The target is a DUF4258 domain-containing protein from the Patescibacteria group. The site considered here spans a helix, neighboring strands and their connecting loops, and presents a mixture of charged, polar and hydrophobic side chains.

Target sequence: MKILTWTKHSKAKMRQHGLSESRVKRVINHPKRVEEGIADKTVALMQPAGTTKHPYEVWVMLQDTAKRRNIVSAWRYPGKTKSGEPLPPEILREFQSAPRF

The binder is a 124-residue nanobody (VHH), with three variable loops called CDR1, CDR2 and CDR3. Residues are numbered sequentially along each chain, not by an antibody scheme.

Starting nanobody: QVQLVESGGGLVQPGGSLRLSCAASGFDFEESRINWVRQPPGKGLEWVSGITPKGNYETYADSVEGRFTIIRDNDKKMVYLQMTSLKTEDTAVYYCARDVDWDTSSGTPKFEVEGQGTQVTVSS

Modelled complex:
């Protein structure tokens, strides 16, 4: 069990995308899709959202240390991604720009 | 065929410990998220904990965080729930389950119970 912490980058992204801590915790607890192994100790989690006509996804990026589960980013991705296909450049860029621990 | 077989339940006093086991077969276990869910007496299913296919990400319900640990062994196709500091409100039938669908309207996964479960009773 690890303590959940929020980085300055993630809080900024949450403000930009209108995402509450509660909404992010729902993704963390019940992700529809999980991308593991993209970077060391890092996972990206997703829940679908929106409507059939206007779909979007809520993404959360976590990086674990020994004692902490760090929320390093969170964002809304317009549209739908498919499991098993390469992640869109917007998502991959987030892995490169978010804080690392 | 898909099988998830739970074991390890029993009667324990408050503050006690138990370790539940879940043996899986008949599906691609190494690519599946596995969850523990429980059904308290007279109530519906309640999600307890989940673990990702590679085991790198674990989640817990607030009510059990800090007391329960989920572990998976992909070589043996097993998932475990190590329970400590048990409380009377932890009394339930415990099931392991795969995510089988997603309820977009509620924003939560749907679980399908495959096994008979294992009874955990926490009583003085």
């Amino acid at each position: 069990m690890k303590i959940l912490t929020w980085t300055k980058h993630s809080k900024a992204k949450m403000r930009q995308h209108g995402l509450s801590e509660s909404r992010v915790k729902r993704v963390i607890n019940h992700p529809k899709r999980v991308e593991e192994g993209i970077a060391d100790k890092t996972v990206a989690l997703m829940q679908p959202a929106g409507t059939t006509k206007h779909p979007y996804e809520v993404w959360v990026m976590l990086q674990d240390t020994a004692k902490r589960r760090n929320i390093v980013s969170a964002w809304r991705y317009p549209g739908k991604t498919k499991s098993g296909e390469p992640l869109p450049p917007e998502i991959l860029r987030e892995f490169q720009s978010a804080p690392r621990f | 065929q898909v099988q998830l077989v739970e074991s390890g339940g029993g009667l324990v006093q408050p503050g006690g410990s138990l370790r539940l086991s879940c043996a899986a077969s008949g599906f691609d276990f190494e690519e599946s998220r596995i969850n523990w869910v429980r059904q308290p007496p007279g109530k519906g299913l309640e999600w307890v904990s989940g673990i990702t296919p590679k085991g790198n990400y674990e989640t817990y319900a607030d009510s059990v965080e800090g007391r329960f640990t989920i572990i998976r062994d992909n070589d043996k196709k097993m998932v475990y729930l190590q329970m400590t500091s048990l409380k009377t409100e932890d009394t339930a039938v415990y099931y392991c389950a795969r995510d089988v669908d997603w309820d977009t309207s509620s924003g939560t996964p749907k679980f399908e119970v495959e096994g008979q479960g294992t009874q955990v009773t926490v009583s003085s």

All structures and binding outcomes here are computational estimates, and none has been measured. Each mutant is made from, and compared with, the current lead, meaning the best design up to that point.

## Mutant 1: Trp102→Phe

The CDR3 substitution Trp102→Phe is expected to enhance affinity. The starting nanobody cannot be placed reliably on the target, whereas the mutant adopts a defined pose, with Phe102 resting against target Lys32 and Gln47. The smaller ring may fit more easily between these long side chains, although there are no dependable earlier contacts for comparison. This mutant becomes the current lead.

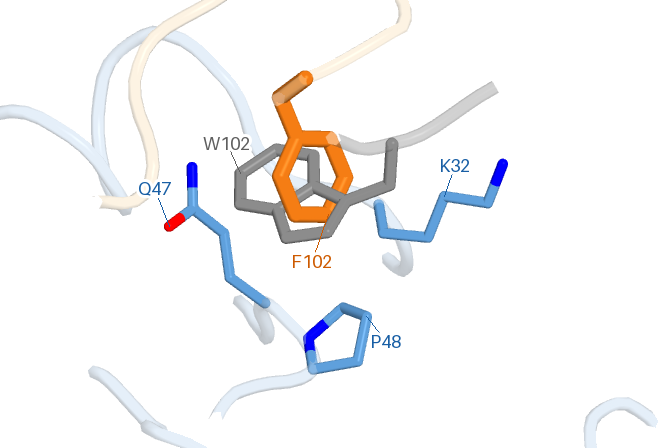
Trp102→Phe near target Lys32, Gln47 and Pro48, with the old binder laid onto the new pose, the old side chain gray, the new one orange and target residues blue. Each close-up shows one of several predicted models, with close polar atoms joined by dashes; some don't hold up in repeat predictions, and the text doesn't count them.

## Mutant 2: Gly107→Asn

Farther along CDR3, Gly107→Asn is predicted to be severely damaging. The backbone of Gly107 forms a hydrogen bond to target Gln47, but with asparagine the nanobody no longer has a reliable pose. Glycine needs little room and permits unusual backbone angles, and either property could matter here. The current lead keeps Gly107.

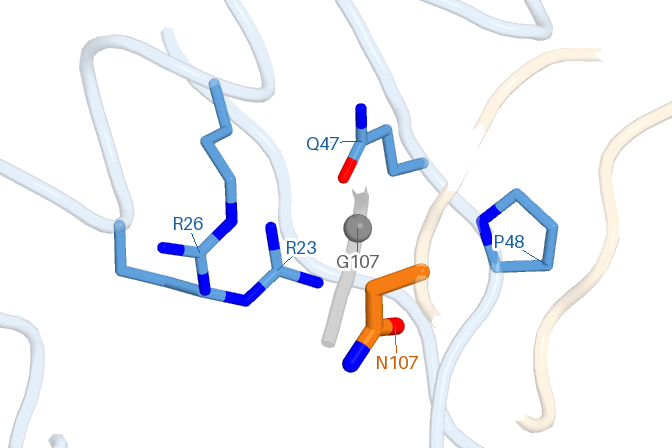
Gly107→Asn with target Arg23, Arg26, Gln47 and Pro48.

## Mutant 3: Thr104→Gly

The mutant carrying Thr104→Gly, also in CDR3, is expected to be a stronger binder. Threonine lies against target Pro48 and Ala49, while glycine instead makes a hydrogen bond from backbone to backbone with target Gly50. Removing the side chain plausibly lets the two main chains approach each other.

Elsewhere, binder Tyr57 gains packing against target Pro31 and Val34, and the binder's Ser105 backbone bonds to target Arg23. Contacts from binder Lys54 to target Glu36, and from binder Tyr57 and Glu58 to target Arg69, are lost. Gly104 is carried forward.

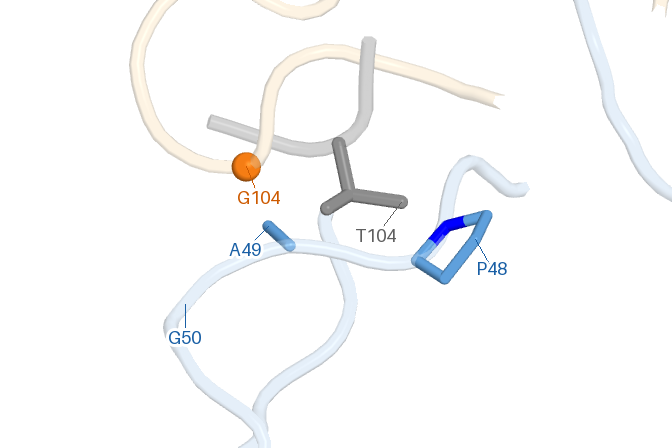
Thr104→Gly beside target Pro48, Ala49 and Gly50.

## Mutant 4: Gly55→Val

In CDR2, Gly55→Val is expected to help. Glycine makes no consistent contact here, but valine reaches Val34 and Glu36 on a target strand. The added nonpolar packing appears to outweigh the loss of a hydrogen bond between binder Asn56 and target Glu36. Val55 joins the current lead.

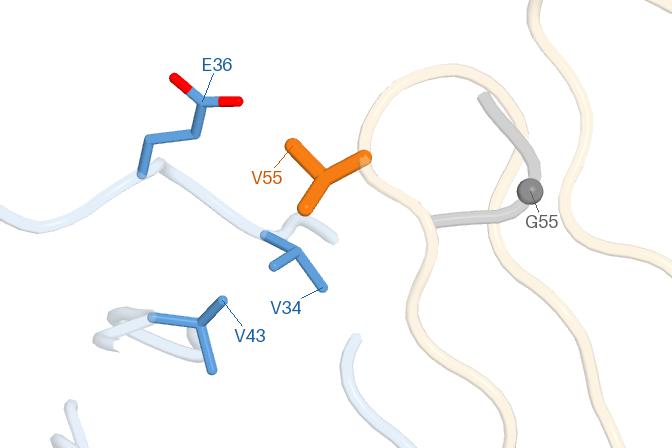
Gly55→Val near target Val34, Glu36 and Val43, with the old binder superimposed on the new pose.

## Mutant 5: Gly107→Thr

With Gly107→Thr, the nanobody is far less likely to bind, by the model. The backbone bond to target Gln47 gives way to a glancing contact with target Arg26. The binder also loses the Gly104 bond to target Gly50, along with the packing of its Arg33 and Phe102 against target Pro31 and Lys32, respectively. A new salt bridge from binder Asp101 to target Lys32 does not compensate. A side chain at 107 seems to displace the loop, and glycine stays.

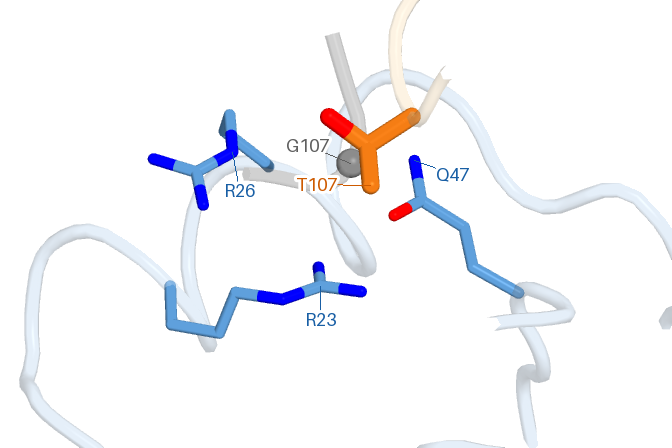
Gly107→Thr with target Arg23, Arg26 and Gln47.

## Mutant 6: Phe111→Ser

Near the end of CDR3, Phe111→Ser is expected to reduce affinity sharply. Phenylalanine only grazes target His30, and serine has no consistent contact, so the contacts do not explain so large an effect. The ring may support the loop's own shape. Phe111 is retained.

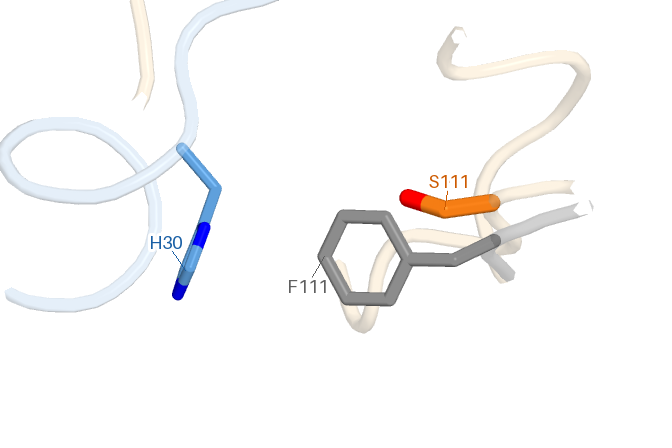
Phe111→Ser near target His30.

## Mutant 7: Tyr57→Ile

The CDR2 substitution Tyr57→Ile is expected to give a much weaker binder. Tyrosine covers a hydrophobic patch formed by target Pro31, Val34, Val43, Leu45 and Leu62, and hydrogen-bonds to the backbone of target Ile28. Isoleucine merely brushes target Leu62, Asp64 and Arg69. Although hydrophobic, it lacks the reach, flat ring and hydroxyl that probably suit this patch.

Binder Glu58 and Thr59 pick up contacts with target Arg69 and Ile28, respectively, while binder Ser105 loses its bond to target Arg23. The current lead keeps Tyr57.

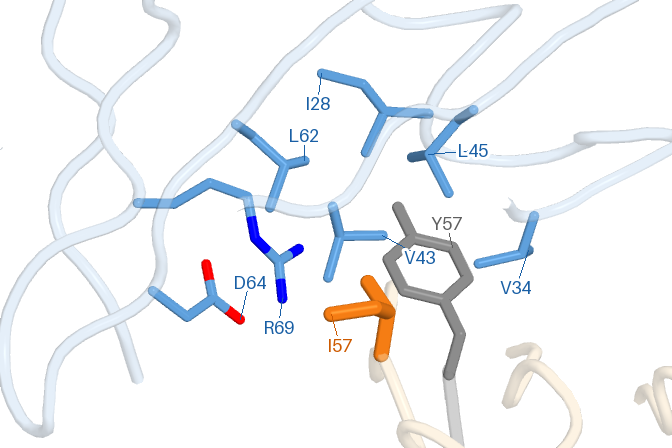
Tyr57→Ile among target Ile28, Val34, Val43, Leu45, Leu62, Asp64 and Arg69.

## Mutant 8: Gly107→Glu

Gly107→Glu is expected to hurt greatly. Glutamate packs against target Arg23 and Arg26 and forms salt bridges with both, in place of the backbone bond to target Gln47. However, binder Phe102, Gly104 and Ser105 lose their respective contacts with target His30, Gly50 and Arg23. Complementary charge apparently cannot pay for disturbing the loop, so the substitution is dropped.

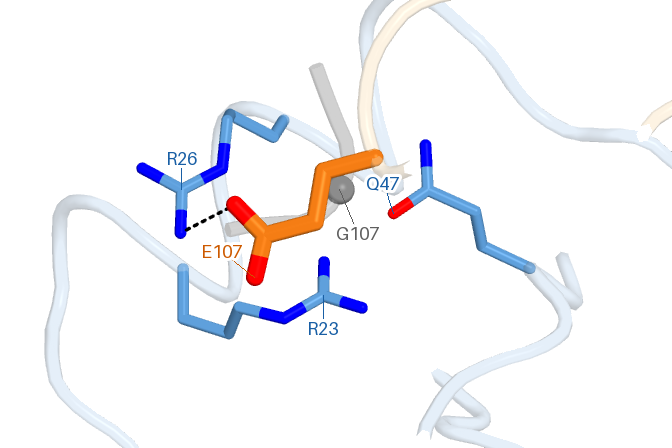
Gly107→Glu beside target Arg23, Arg26 and Gln47.

## Mutant 9: Ser106→Arg

By the model, Ser106→Arg in CDR3 makes binding much less likely. The serine backbone hydrogen-bonds to target Arg26, whereas the mutant cannot be positioned with confidence. One possible cause is the arrival of a bulky, positive side chain near target Arg23 and Arg26, which would repel it. Ser106 remains.

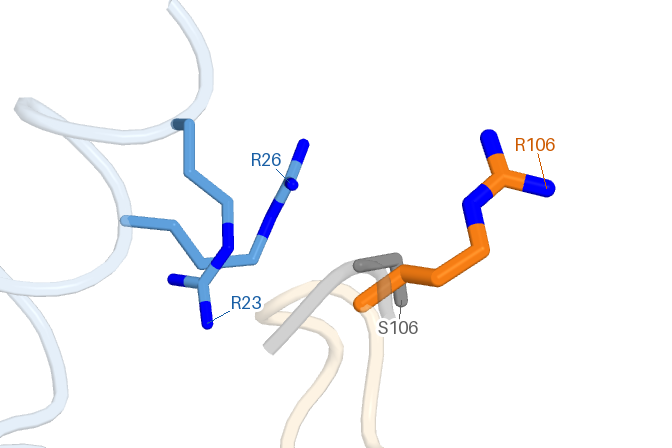
Ser106→Arg near target Arg23 and Arg26, with the mutant laid onto the earlier design's pose.

## Mutant 10: Pro109→Tyr

A large loss of affinity is predicted for Pro109→Tyr in CDR3. Both residues lie against target His30, but with tyrosine the backbone bonds from binder Gly104 and Ser105 to target Gly50 and Arg23 disappear. Binder Arg33 also leaves target Pro31. Proline's compact, rigid ring may hold the loop in the shape these contacts need, and it is kept.

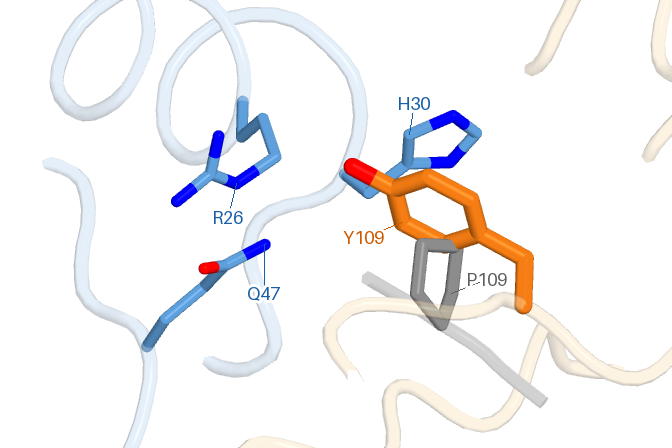
Pro109→Tyr with target Arg26, His30 and Gln47.

## Mutant 11: Thr108→Glu

The neighboring substitution Thr108→Glu is predicted to be tolerated, with little change in affinity. Threonine makes only marginal contact with target Arg26, while glutamate packs against it and forms a salt bridge. Surface charge pairs often gain little because both partners must give up contact with water, which may be the case here. The current lead is unchanged.

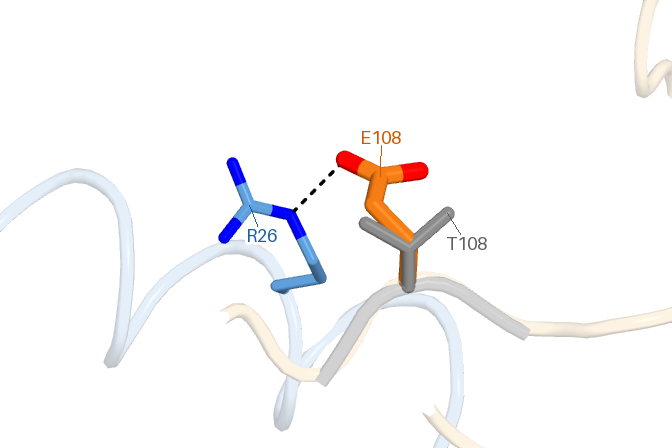
Thr108→Glu beside target Arg26.

## Mutant 12: Phe102→Trp

Restoring the starting residue with Phe102→Trp is expected to reduce affinity. Tryptophan keeps phenylalanine's contacts with target His30, Lys32, Gln47 and Pro48 and adds Pro31. Binder Arg33 shifts from target Pro31 to His30, and binder Val55 gains target Glu35. Meanwhile, binder Trp47 loses its packing against target Asn29, and binder Gly104 loses its bond to target Gly50. The larger ring seems to be accommodated at the expense of other interactions. Phe102 stays.

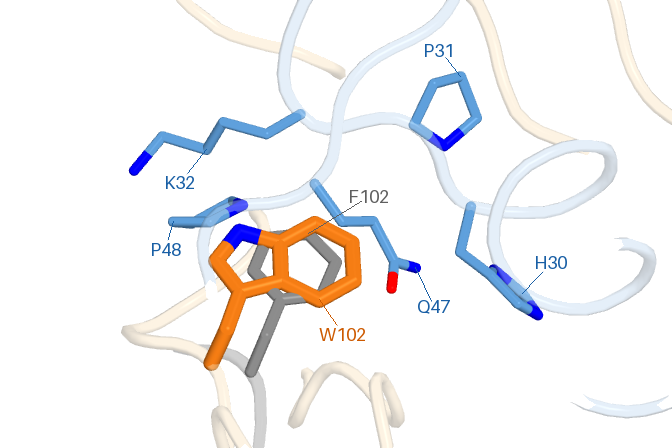
Phe102→Trp among target His30, Pro31, Lys32, Gln47 and Pro48.

## Mutant 13: Arg33→Asn

In CDR1, Arg33→Asn is predicted to be advantageous. Arginine hydrogen-bonds to the backbone of target Asn29 and leans on Pro31, whereas asparagine bonds to the backbone of target Pro31 and Lys32. A salt bridge also appears between binder Asp99 and target Lys32. The shorter, neutral side chain may both match the target backbone and remove a competing positive charge near that lysine. Asn33 enters the current lead.

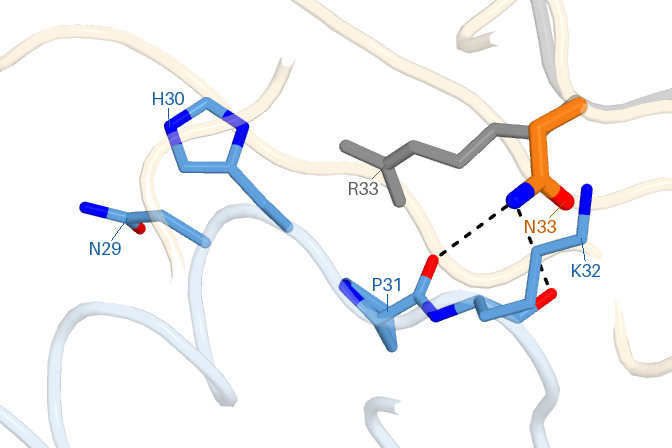
Arg33→Asn alongside target Asn29, His30, Pro31 and Lys32.

## Mutant 14: Thr59→Gln

At the edge of CDR2, Thr59→Gln is expected to give a weaker binder. Both side chains touch target Asn29, but only threonine hydrogen-bonds to its backbone. Glutamine's polar group probably extends too far to take the place of the hydroxyl. Thr59 is retained.

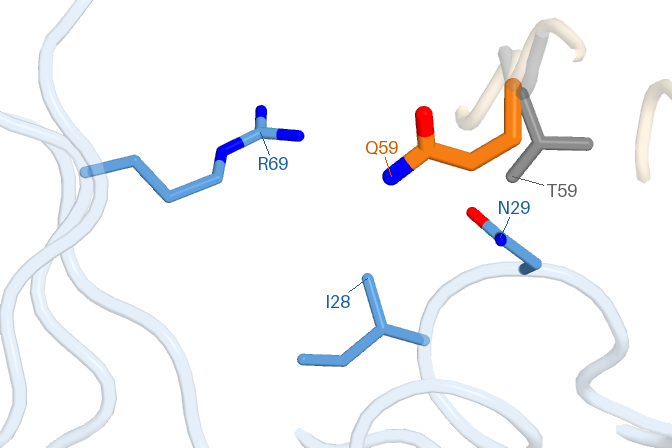
Thr59→Gln near target Ile28, Asn29 and Arg69.

## Mutant 15: Thr108→Gln

Thr108→Gln leaves predicted affinity about the same. In the current lead, threonine now hydrogen-bonds to target Arg26, and glutamine does likewise. Together with the glutamate mutant, this suggests that position 108 accepts polar side chains of different lengths. With no clear gain, threonine stays.

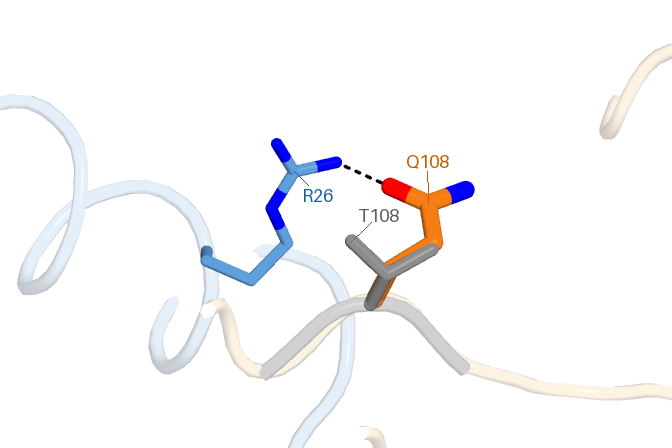
Thr108→Gln beside target Arg26.

## Mutant 16: Asp99→Glu

At the start of CDR3, Asp99→Glu is predicted to be highly damaging. Glutamate preserves the salt bridge to target Lys32 and adds packing against it. Yet binder Asn33 loses its bond to that lysine's backbone, binder Phe102 leaves target His30, and binder Gly104 switches its backbone bond from target Gly50 to Arg23. The extra methylene group apparently maintains the charge pair only by shifting its surroundings. The current lead keeps Asp99.

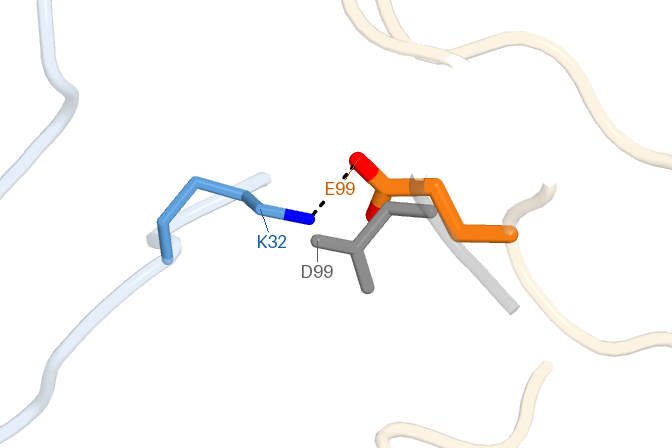
Asp99→Glu with target Lys32.

## Mutant 17: Phe102→Tyr

Phe102→Tyr is expected neither to help nor to hurt appreciably. Tyrosine retains the packing against target His30, Lys32, Gln47 and Pro48 and adds a hydrogen bond to the backbone of target Pro31. That bond may only repay the cost of taking the hydroxyl out of water. Either single ring appears to fit, and Phe102 is kept.

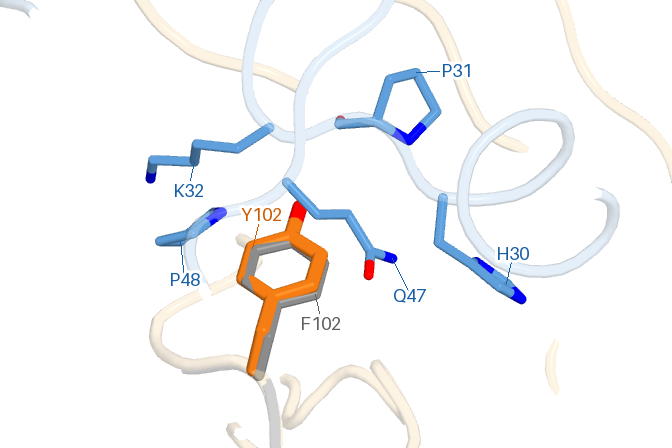
Phe102→Tyr among target His30, Pro31, Lys32, Gln47 and Pro48.

## The resulting design

The best design overall is mutant 13, which carries Arg33→Asn + Gly55→Val + Trp102→Phe + Thr104→Gly. It has a confidently modelled interface and is expected to be a far stronger binder than the starting nanobody.

Final nanobody: QVQLVESGGGLVQPGGSLRLSCAASGFDFEESNINWVRQPPGKGLEWVSGITPKVNYETYADSVEGRFTIIRDNDKKMVYLQMTSLKTEDTAVYYCARDVDFDGSSGTPKFEVEGQGTQVTVSS

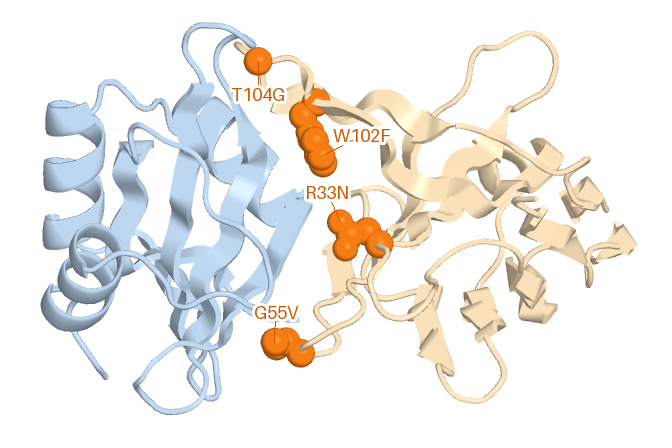
The whole final complex, with the target pale blue, the binder pale orange and the side chains that differ from the start as orange spheres.

## What the target asks of a binder

On the target's hydrophobic strand surface, the predictions favor tyrosine at binder position 57, with a small nonpolar side chain such as valine at 55. Along target residues 29 to 32, they favor short polar groups: binder Asn33 and Thr59 to bond with the backbone, and Asp99 to pair with target Lys32. Longer side chains fare worse at each of these three positions, even when charge or polarity is conserved.

In CDR3, the predictions favor a single aromatic ring at 102, glycine at 104 and 107 where the backbone meets the target, and proline at 109. They also favor keeping Phe111 despite its minimal contact, while position 108 tolerates threonine, glutamate or glutamine. They argue against tryptophan at 102, arginine at 106 and every side chain tried at 107. Above all, they disfavor gaining a new contact at the cost of the loop's backbone hydrogen bonds to target Gln47 and Gly50.